User: The target is a CerR family C-terminal domain-containing protein from Snodgrassella, and the binder is a nanobody.

Target sequence: MNEFKESERGDLTRRALIDAAIKVFARDGFHAASTRELANSANVNLALINYYFKGKQGLYLAAFEEITTQIKSEIVPVEDKIRLCLEKYDWSTLDKDGRKEILLPLLLEMANTFLKLLTSDKTKEWAQLIMREQQEPTAAFEYVFSTFIRPMLTQIIRLIKVLRNTDEEEAAMITFSVFGLLAVWRVVRTGILRRMNWTTIGEEELQKILPVVHRNIISVVFA

Starting nanobody: QVQLQESGGGLVQAGGSLRLSCTTSGFIYLISSMSWFRQAPGEEREFVGRIFIYTGRTRYADSVKGRFTISRDNAKNTFYLQMNSLKTEDTAVYYCAAERPVFDETYWGQGTQVTVSS

Here is the predicted structure of the unmutated complex.
């Protein structure tokens, strides 16, 4: 019992360091963030960074592992449904409407999931960290790409290949256009909130955004 | 959360017509198809017809083909079942249903009674 409670305290301390790291690294970047500031932000002893993570680099990678885990918990259920559905049918036996009836709702469900993630206040620091890594990639970017981005892109590109009966290069470029329609709501969030007189993008705002985004995705996919 | 409400049921003489409505609220863009089912007393729920949201294609049970028509008013999030040439066998509680693509979930309305008298 006491060893179990000590293990729970260790887990909570490790979690507190990761949560603080996400905020501090998003704000300051890797180089400007100090281990003293990271420990102070987590309200823990400085020595625990070395104990749990073997230093600042290990804590940085752990932050990306945590972000990726949380993103995947939202994406994987839809990604799995897409994969299983793509494997279920002989698509050559279905006409264009049959393919659309099956696959378009799944694509739009994935778009909804991504838009909710991208517009959440919770994910602000995640977006900042990932954007920094795209500009100057390290092992952290490679982890995010191989673990989350590549598998997800693979399934979306396969879906669009079948929907459009087209080649992989065209399907990939269409896929990137679809993600552009989603990402704009994060990338230019401040301007959007100012122009619309919104304080946030919550459920009410999403109900207004989603019909427009869906029509635009359909137009882009089938143009 | 999708919510469904049927209306338009009632009593009608054989050979007559009724139009049922199904009004949806919530996130309709999570829905792949809308269906009508019916259930007579002591019977299992029976498929009547379906409309696919993104193609507009329809399918009907053989027992109602040519007599029943499903349509949609996109502006009002409302689906209709037009029932013509009604028979006493069409007497049932009619349900609308919405199908969600990812989790294979079906959302049901509470039903509306249709009674066809001879």
């Amino acid at each position: 019992m006491n060893e179990f409670k000590e293990s729970e305290r260790g887990d909570l301390t490790r979690r507190a360091l990761i949560d603080a790291a996400i905020k501090v690294f998003a704000r300051d970047g890797f180089h400007a963030a100090s281990t003293r500031e990271l420990a102070n932000s987590a309200n823990v002893n400085l020595a625990l960074i070395n104990y749990y993570f073997k230093g600042k680099q290990g804590l940085y990678l752990a932050a990306f592992e945590e972000i990726t885990t949380q993103i995947k918990s939202e994406i994987v259920p839809v990604e799995d449904k897409i994969r299983l559905c793509l494997e279920k049918y002989d698509w050559s036996t279905l006409d264009k409407d049959g393919r659309k009836e099956i696959l378009l709702p799944l694509l739009l469900e994935m778009a909804n999931t991504f838009l909710k993630l991208l517009t959440s206040d919770k994910t602000k620091e995640w977006a900042q960290l990932i954007m920094r890594e795209q500009q100057e990639p390290t092992a952290a970017f490679e982890y995010v790409f191989s673990t989350f981005i590549r598998p997800m892109l693979t399934q979306i590109i396969r879906l669009i290949k079948v929907l459009r009966n087209t080649d992989e290069e065209e399907a990939a470029m269409i896929t990137f256009s679809v993600f552009g329609l989603l990402a704009v709501w994060r990338v230019v969030r401040t301007g959007i909130l100012r122009r619309m007189n919104w304080t946030t993008i919550g459920e009410e705002e999403l109900q207004k955004i989603l019909p427009v985004v869906h029509r635009n995705i359909i137009s882009v996919v089938f143009a | 959360q999708v919510q469904l409400q049927e209306s338009g049921g009632g009593l009608v003489q054989a050979g007559g017509s009724l139009r049922l409505s199904c009004t949806t609220s919530g996130f309709i863009y999570l829905i792949s198809s809308m269906s009508w089912f019916r259930q007579a007393p002591g019977e299992e729920r029976e498929f009547v017809g379906r409309i696919f949201i993104y193609t507009g294609r329809t399918r009907y049970a053989d027992s109602v083909k040519g007599r029943f028509t499903i349509s949609r008013d996109n502006a009002k999030n409302t689906f209709y079942l037009q029932m013509n040439s009604l028979k006493t066998e069409d007497t049932a509680v009619y349900y609308c249903a919405a199908e969600r693509p990812v989790f294979d979930e079906t959302y049901w309305g509470q039903g509306t009674q249709v009674t066809v008298s001879s």

Where is the site?

Model: It is a mostly helical surface mixing hydrophobic and charged side chains. All structures and outcomes here are computed predictions, with no binding measurements behind them. Numbering is sequential along each chain, not by an antibody scheme.

User: The first trial gives the binder proline in place of both Leu30 and Glu105. Does it bind more tightly than the start?

Model: Yes, it is predicted to bind more tightly, and both substitutions carry forward. In CDR1, Leu30 only grazes the target, whereas Pro30 rests against target Leu108 and Glu109. Position 105 in CDR3 makes no steady contact either way, but nearby Phe103 gains packing on target Leu84. The prolines may stiffen their loops, though neither can be credited alone.

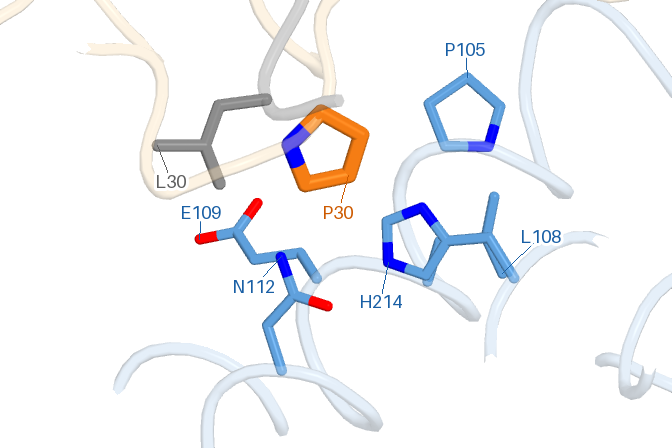
Proline (orange) in place of binder Leu30 (gray), with target residues including Leu108 and Glu109 in blue. Here and below, any dashes link polar atoms that lie close in one sampled model; the text goes by what most predictions agree on, which may be fewer bonds.

User: Suppose someone puts tyrosine in place of Thr55 and leucine in place of Phe103. Is that an upgrade?

Model: No, a large predicted downgrade. Thr55 in CDR2 sits against target Asp97 and Lys100 and hydrogen-bonds to Glu101, while binder Phe103 covers target Lys81, Leu84 and Cys85. The variant cannot be placed reliably, so its contacts are unknown.

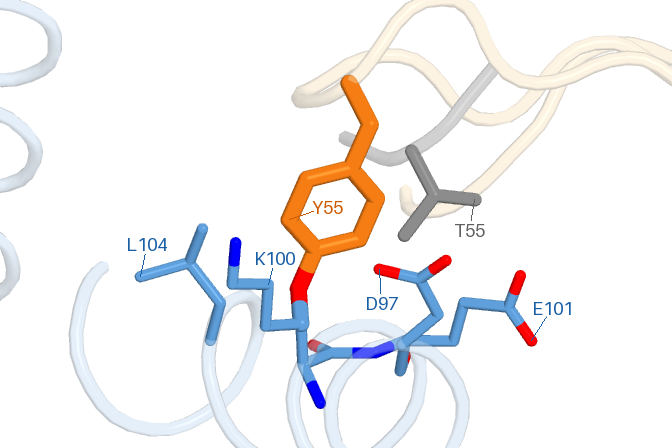
Tyrosine in place of binder Thr55, near target Asp97, Lys100 and Glu101.

User: Up, down or flat: binding with isoleucine in place of Phe52 and leucine in place of Tyr54?

Model: Sharply down, as modelled. In CDR2, Phe52 lies against target Glu101, and Tyr54 against the target's hydrophobic Leu104, Pro105, Leu108 and Ile218. Smaller, branched side chains may cover these surfaces poorly, but there is no dependable pose to check.

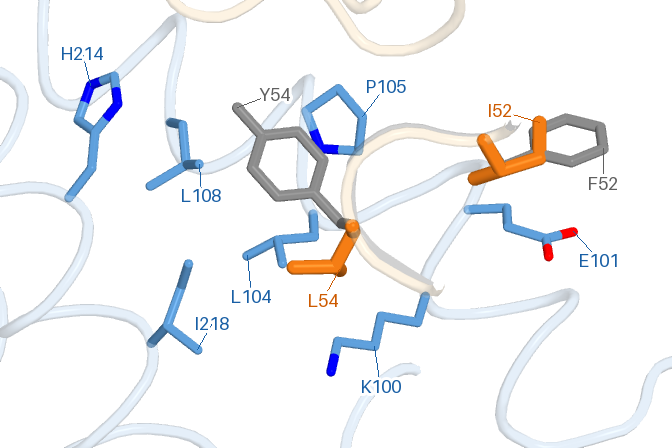
Isoleucine and leucine in place of binder Phe52 and Tyr54, overlaid on the earlier pose beside target Glu101, Leu104 and Leu108.

User: Does aspartate in place of Ser32 outperform the best design so far?

Model: No, it is predicted to underperform. Both side chains touch target Pro105 from CDR1. A negative charge may be unwelcome beside that nonpolar ring and the target's acidic Glu101.

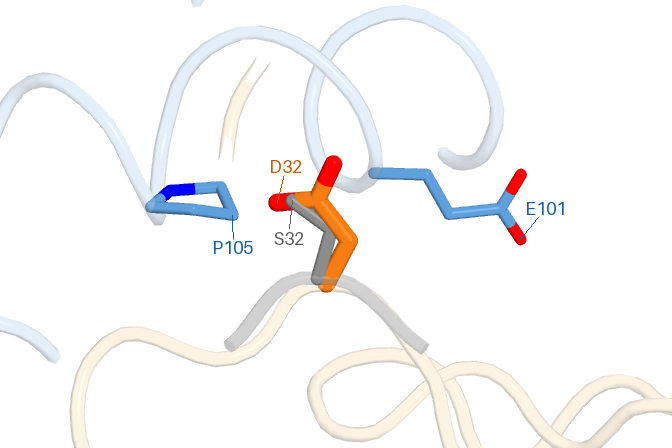
Aspartate in place of binder Ser32, with target Glu101 and Pro105.

User: Does binding improve with lysine in place of Tyr29 and histidine in place of Thr55?

Model: No, predicted binding declines. Tyr29 in CDR1 only brushes target Asn112, while Lys29 brings a positive charge near target Lys81. His55 keeps the hydrogen bond to target Glu101 but packs less widely. Binder Arg57 also trades salt bridges with target Asp95 and Glu101 for pairing with Asp97. Either substitution could be responsible.

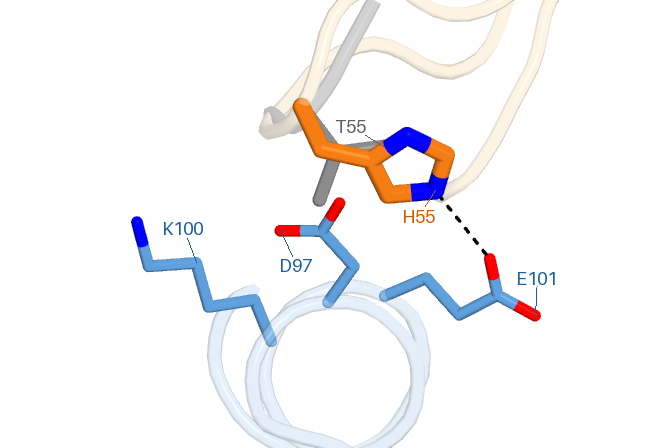
Histidine in place of binder Thr55, with target Asp97, Lys100 and Glu101.

User: True or false: with serine in place of Tyr29 and valine in place of Phe52, the nanobody binds less well than the best design so far.

Model: True, it is expected to bind less well. Ser29 still skims target Asn112, and Val52 still meets target Glu101. However, that glutamate loses its hydrogen bond to binder Thr55 and its salt bridge to binder Arg57, suggesting that the Phe52 ring helps position its neighbours.

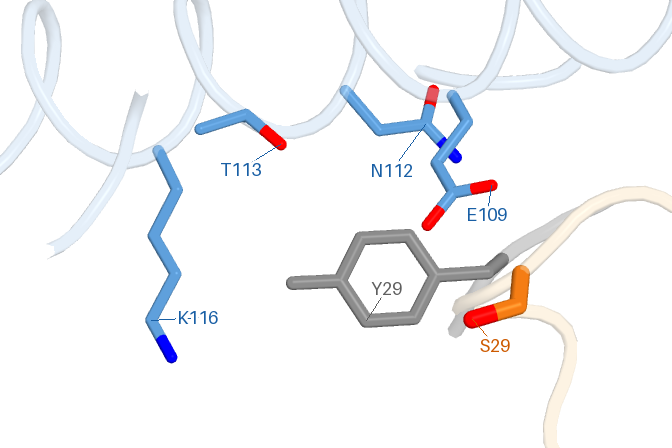
Serine in place of binder Tyr29, with target Glu109, Asn112 and Lys116.

User: Is binding tighter with phenylalanine in place of Tyr54 and leucine in place of Phe103?

Model: No, computed binding is weaker. Phe54 keeps the same hydrophobic partners despite lacking the hydroxyl. Leu103 reaches target Lys81 and Leu84 but no longer Cys85. That lost packing may matter, though this trial cannot separate the substitutions.

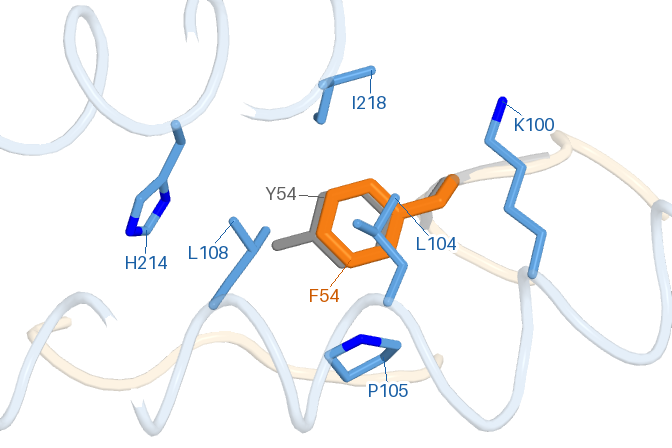
Phenylalanine in place of binder Tyr54, with target Leu104, Pro105, Leu108 and Ile218.

User: Suppose tyrosine goes in place of Ile28. Is that an upgrade?

Model: Yes, a predicted upgrade, and it carries forward. Ile28 in CDR1 offers just a backbone hydrogen bond to target Asn112. Tyr28 keeps it, also hydrogen-bonds to that residue's backbone, and packs against target Asn112, Lys116, Leu206 and Leu210. A broad ring with a polar tip seems to suit this mixed surface, even though binder Arg100 loses its salt bridge to target Glu109.

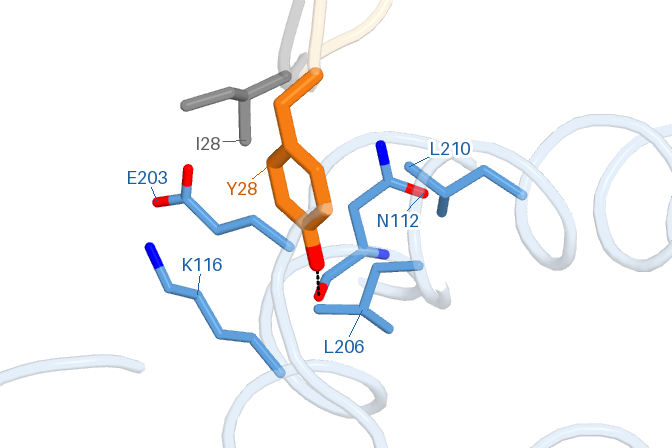
Tyrosine in place of binder Ile28, with target Asn112, Lys116, Leu206 and Leu210.

User: Up, down or flat: glycine in place of Pro30, with serine in place of Phe52?

Model: Far down, in the prediction. Pro30 nestles against target Pro105, Leu108 and Glu109, whereas Gly30 hardly reaches Pro105. Ser52 still contacts target Glu101. Binder Tyr28 loses its backbone hydrogen bond and some packing, while binder Tyr29 now meets target Pro211 and His214. Flexible glycine may let CDR1 shift, and losing the Phe52 ring may add to the cost.

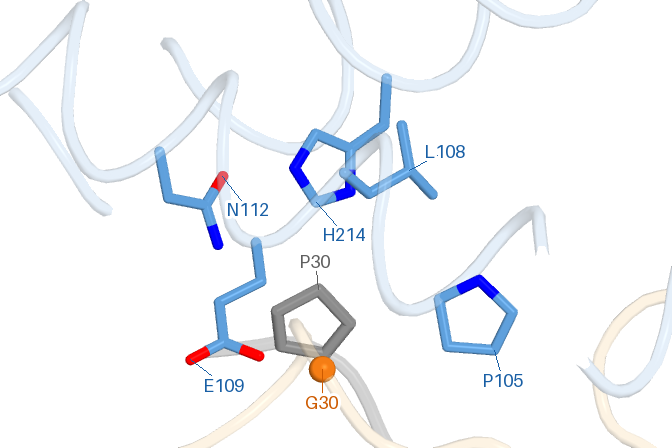
Glycine in place of binder Pro30, with target Pro105, Leu108 and Glu109.

User: Does leucine in place of Ser32 outperform the best design so far?

Model: No, it underperforms in modelled binding. Both residues make only glancing contact with target Glu101 and Pro105, so the contacts do not explain the drop. Since aspartate also fares worse, space here may be limited.

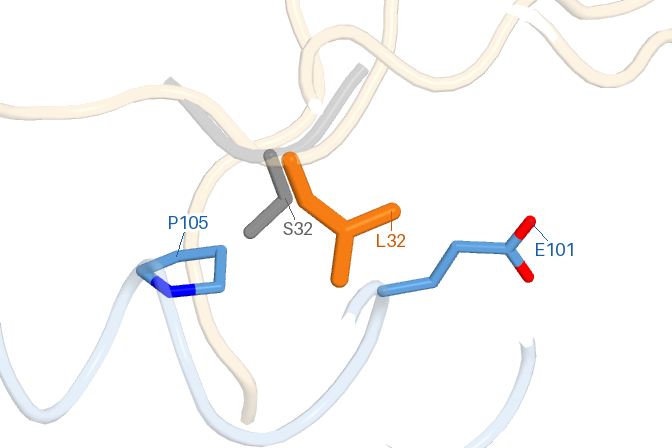
Leucine in place of binder Ser32, with target Glu101 and Pro105.

User: Does binding improve with serine in place of Pro30 and leucine in place of Phe52?

Model: No, predicted binding declines steeply. The variant gives up the proline lying against the target helix and the aromatic ring against target Glu101. Either loss could matter, and no trustworthy pose emerges to show new contacts.

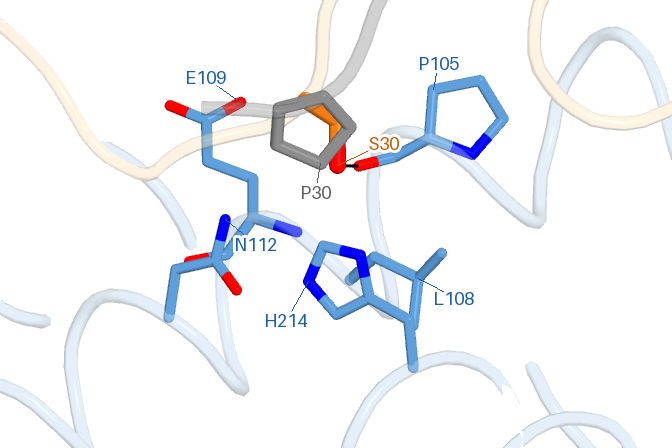
Serine in place of binder Pro30, with target Pro105, Leu108 and Glu109.

User: True or false: with lysine in place of Thr55 and tryptophan in place of Asp104, the nanobody no longer binds as well.

Model: True, it is predicted to bind far less well. Thr55 hydrogen-bonds to target Glu101, and Asp104 in CDR3 forms a salt bridge with target Lys81, despite lying near the target's like-charged Glu109. Tryptophan cannot make that bridge, and both replacements are bulkier, but the variant's placement is too uncertain to identify a cause.

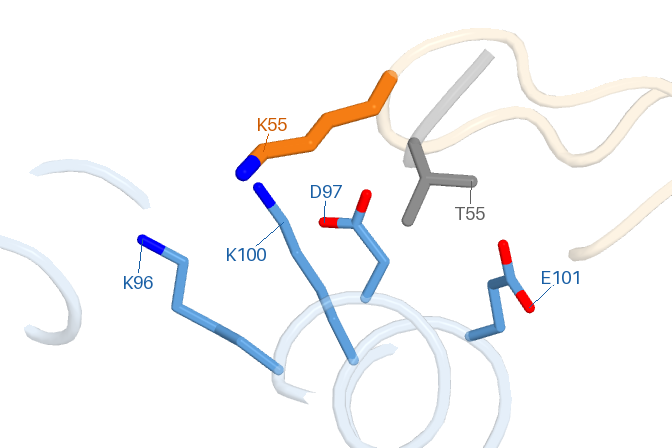
Lysine in place of binder Thr55, overlaid on the earlier pose beside target Asp97, Lys100 and Glu101.

User: Does the nanobody bind more tightly with glycine in place of Arg57?

Model: No, expected binding is weaker. Arg57 in CDR2 forms salt bridges with target Asp95 and Glu101 and leans on Asp97. Glycine makes no lasting contact, so the loss probably reflects an acidic patch left without its positive partner.

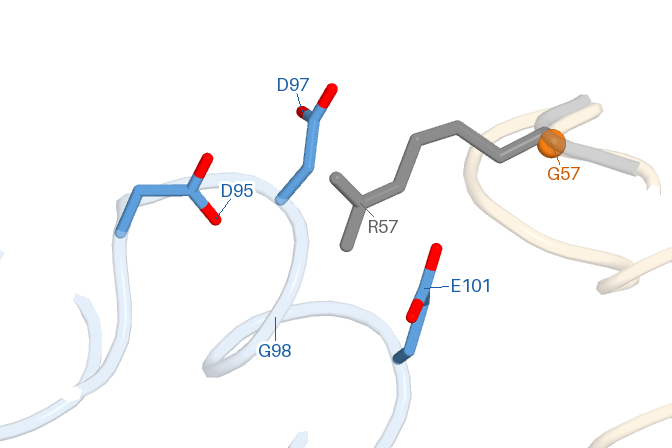
Glycine in place of binder Arg57, with target Asp95, Asp97 and Glu101.

User: Suppose alanine goes in place of both Ser32 and Ser33. Is that an upgrade?

Model: Yes, a computed upgrade, and both are kept. Ala32 settles against target Pro105, which serine only grazes, while its CDR1 neighbour at position 33 has no steady contact before or after. Binder Pro30 gains contact with target His214, although binder Asp104 loses packing on target Lys81. A small nonpolar side chain plausibly suits position 32, but either alanine could contribute.

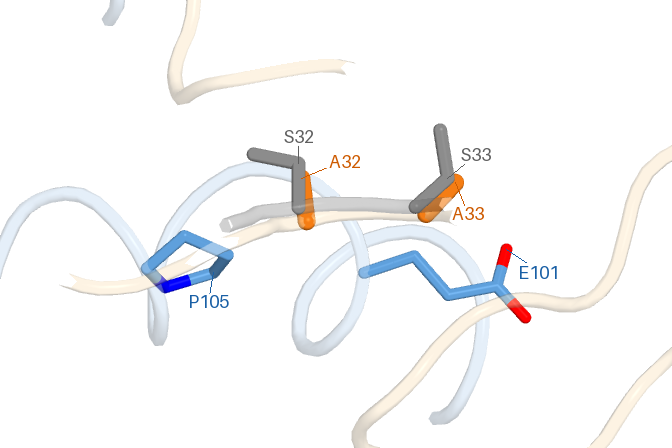
Alanines in place of binder Ser32 and Ser33, with target Glu101 and Pro105.

User: Which design ranks highest overall?

Model: The one carrying Tyr28, Pro30, Ala32, Ala33 and Pro105. It is predicted to bind far better than the start, with a confidently modelled interface.

Its sequence: QVQLQESGGGLVQAGGSLRLSCTTSGFYYPIAAMSWFRQAPGEEREFVGRIFIYTGRTRYADSVKGRFTISRDNAKNTFYLQMNSLKTEDTAVYYCAAERPVFDPTYWGQGTQVTVSS

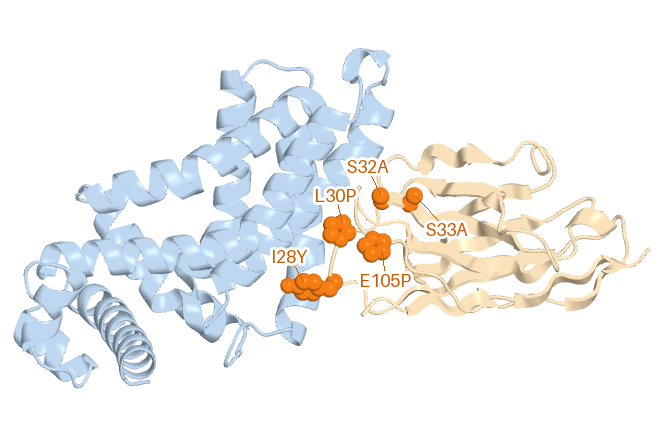
The final complex, with the target pale blue, the binder pale orange and side chains differing from the start as orange spheres.

User: What does this target want from a binder?

Model: In CDR1, the predictions favor tyrosine at 28 against target Leu210, proline at 30 against target Pro105, Leu108 and Glu109, and alanines at 32 and 33. In CDR2, they favor aromatic Phe52, compact, hydrogen-bonding Thr55 and positive Arg57 around target Glu101, with binder Tyr54 on the hydrophobic patch. In CDR3, they favor keeping Phe103 against target Leu84 and Cys85, and acidic Asp104 paired with target Lys81.

They disfavor aspartate or leucine at binder position 32, and removing the Arg57 side chain. With less certainty about each position, because those substitutions come in pairs, they also argue against replacing Pro30, enlarging Thr55, or giving up the aromatic rings at 52, 54 and 103.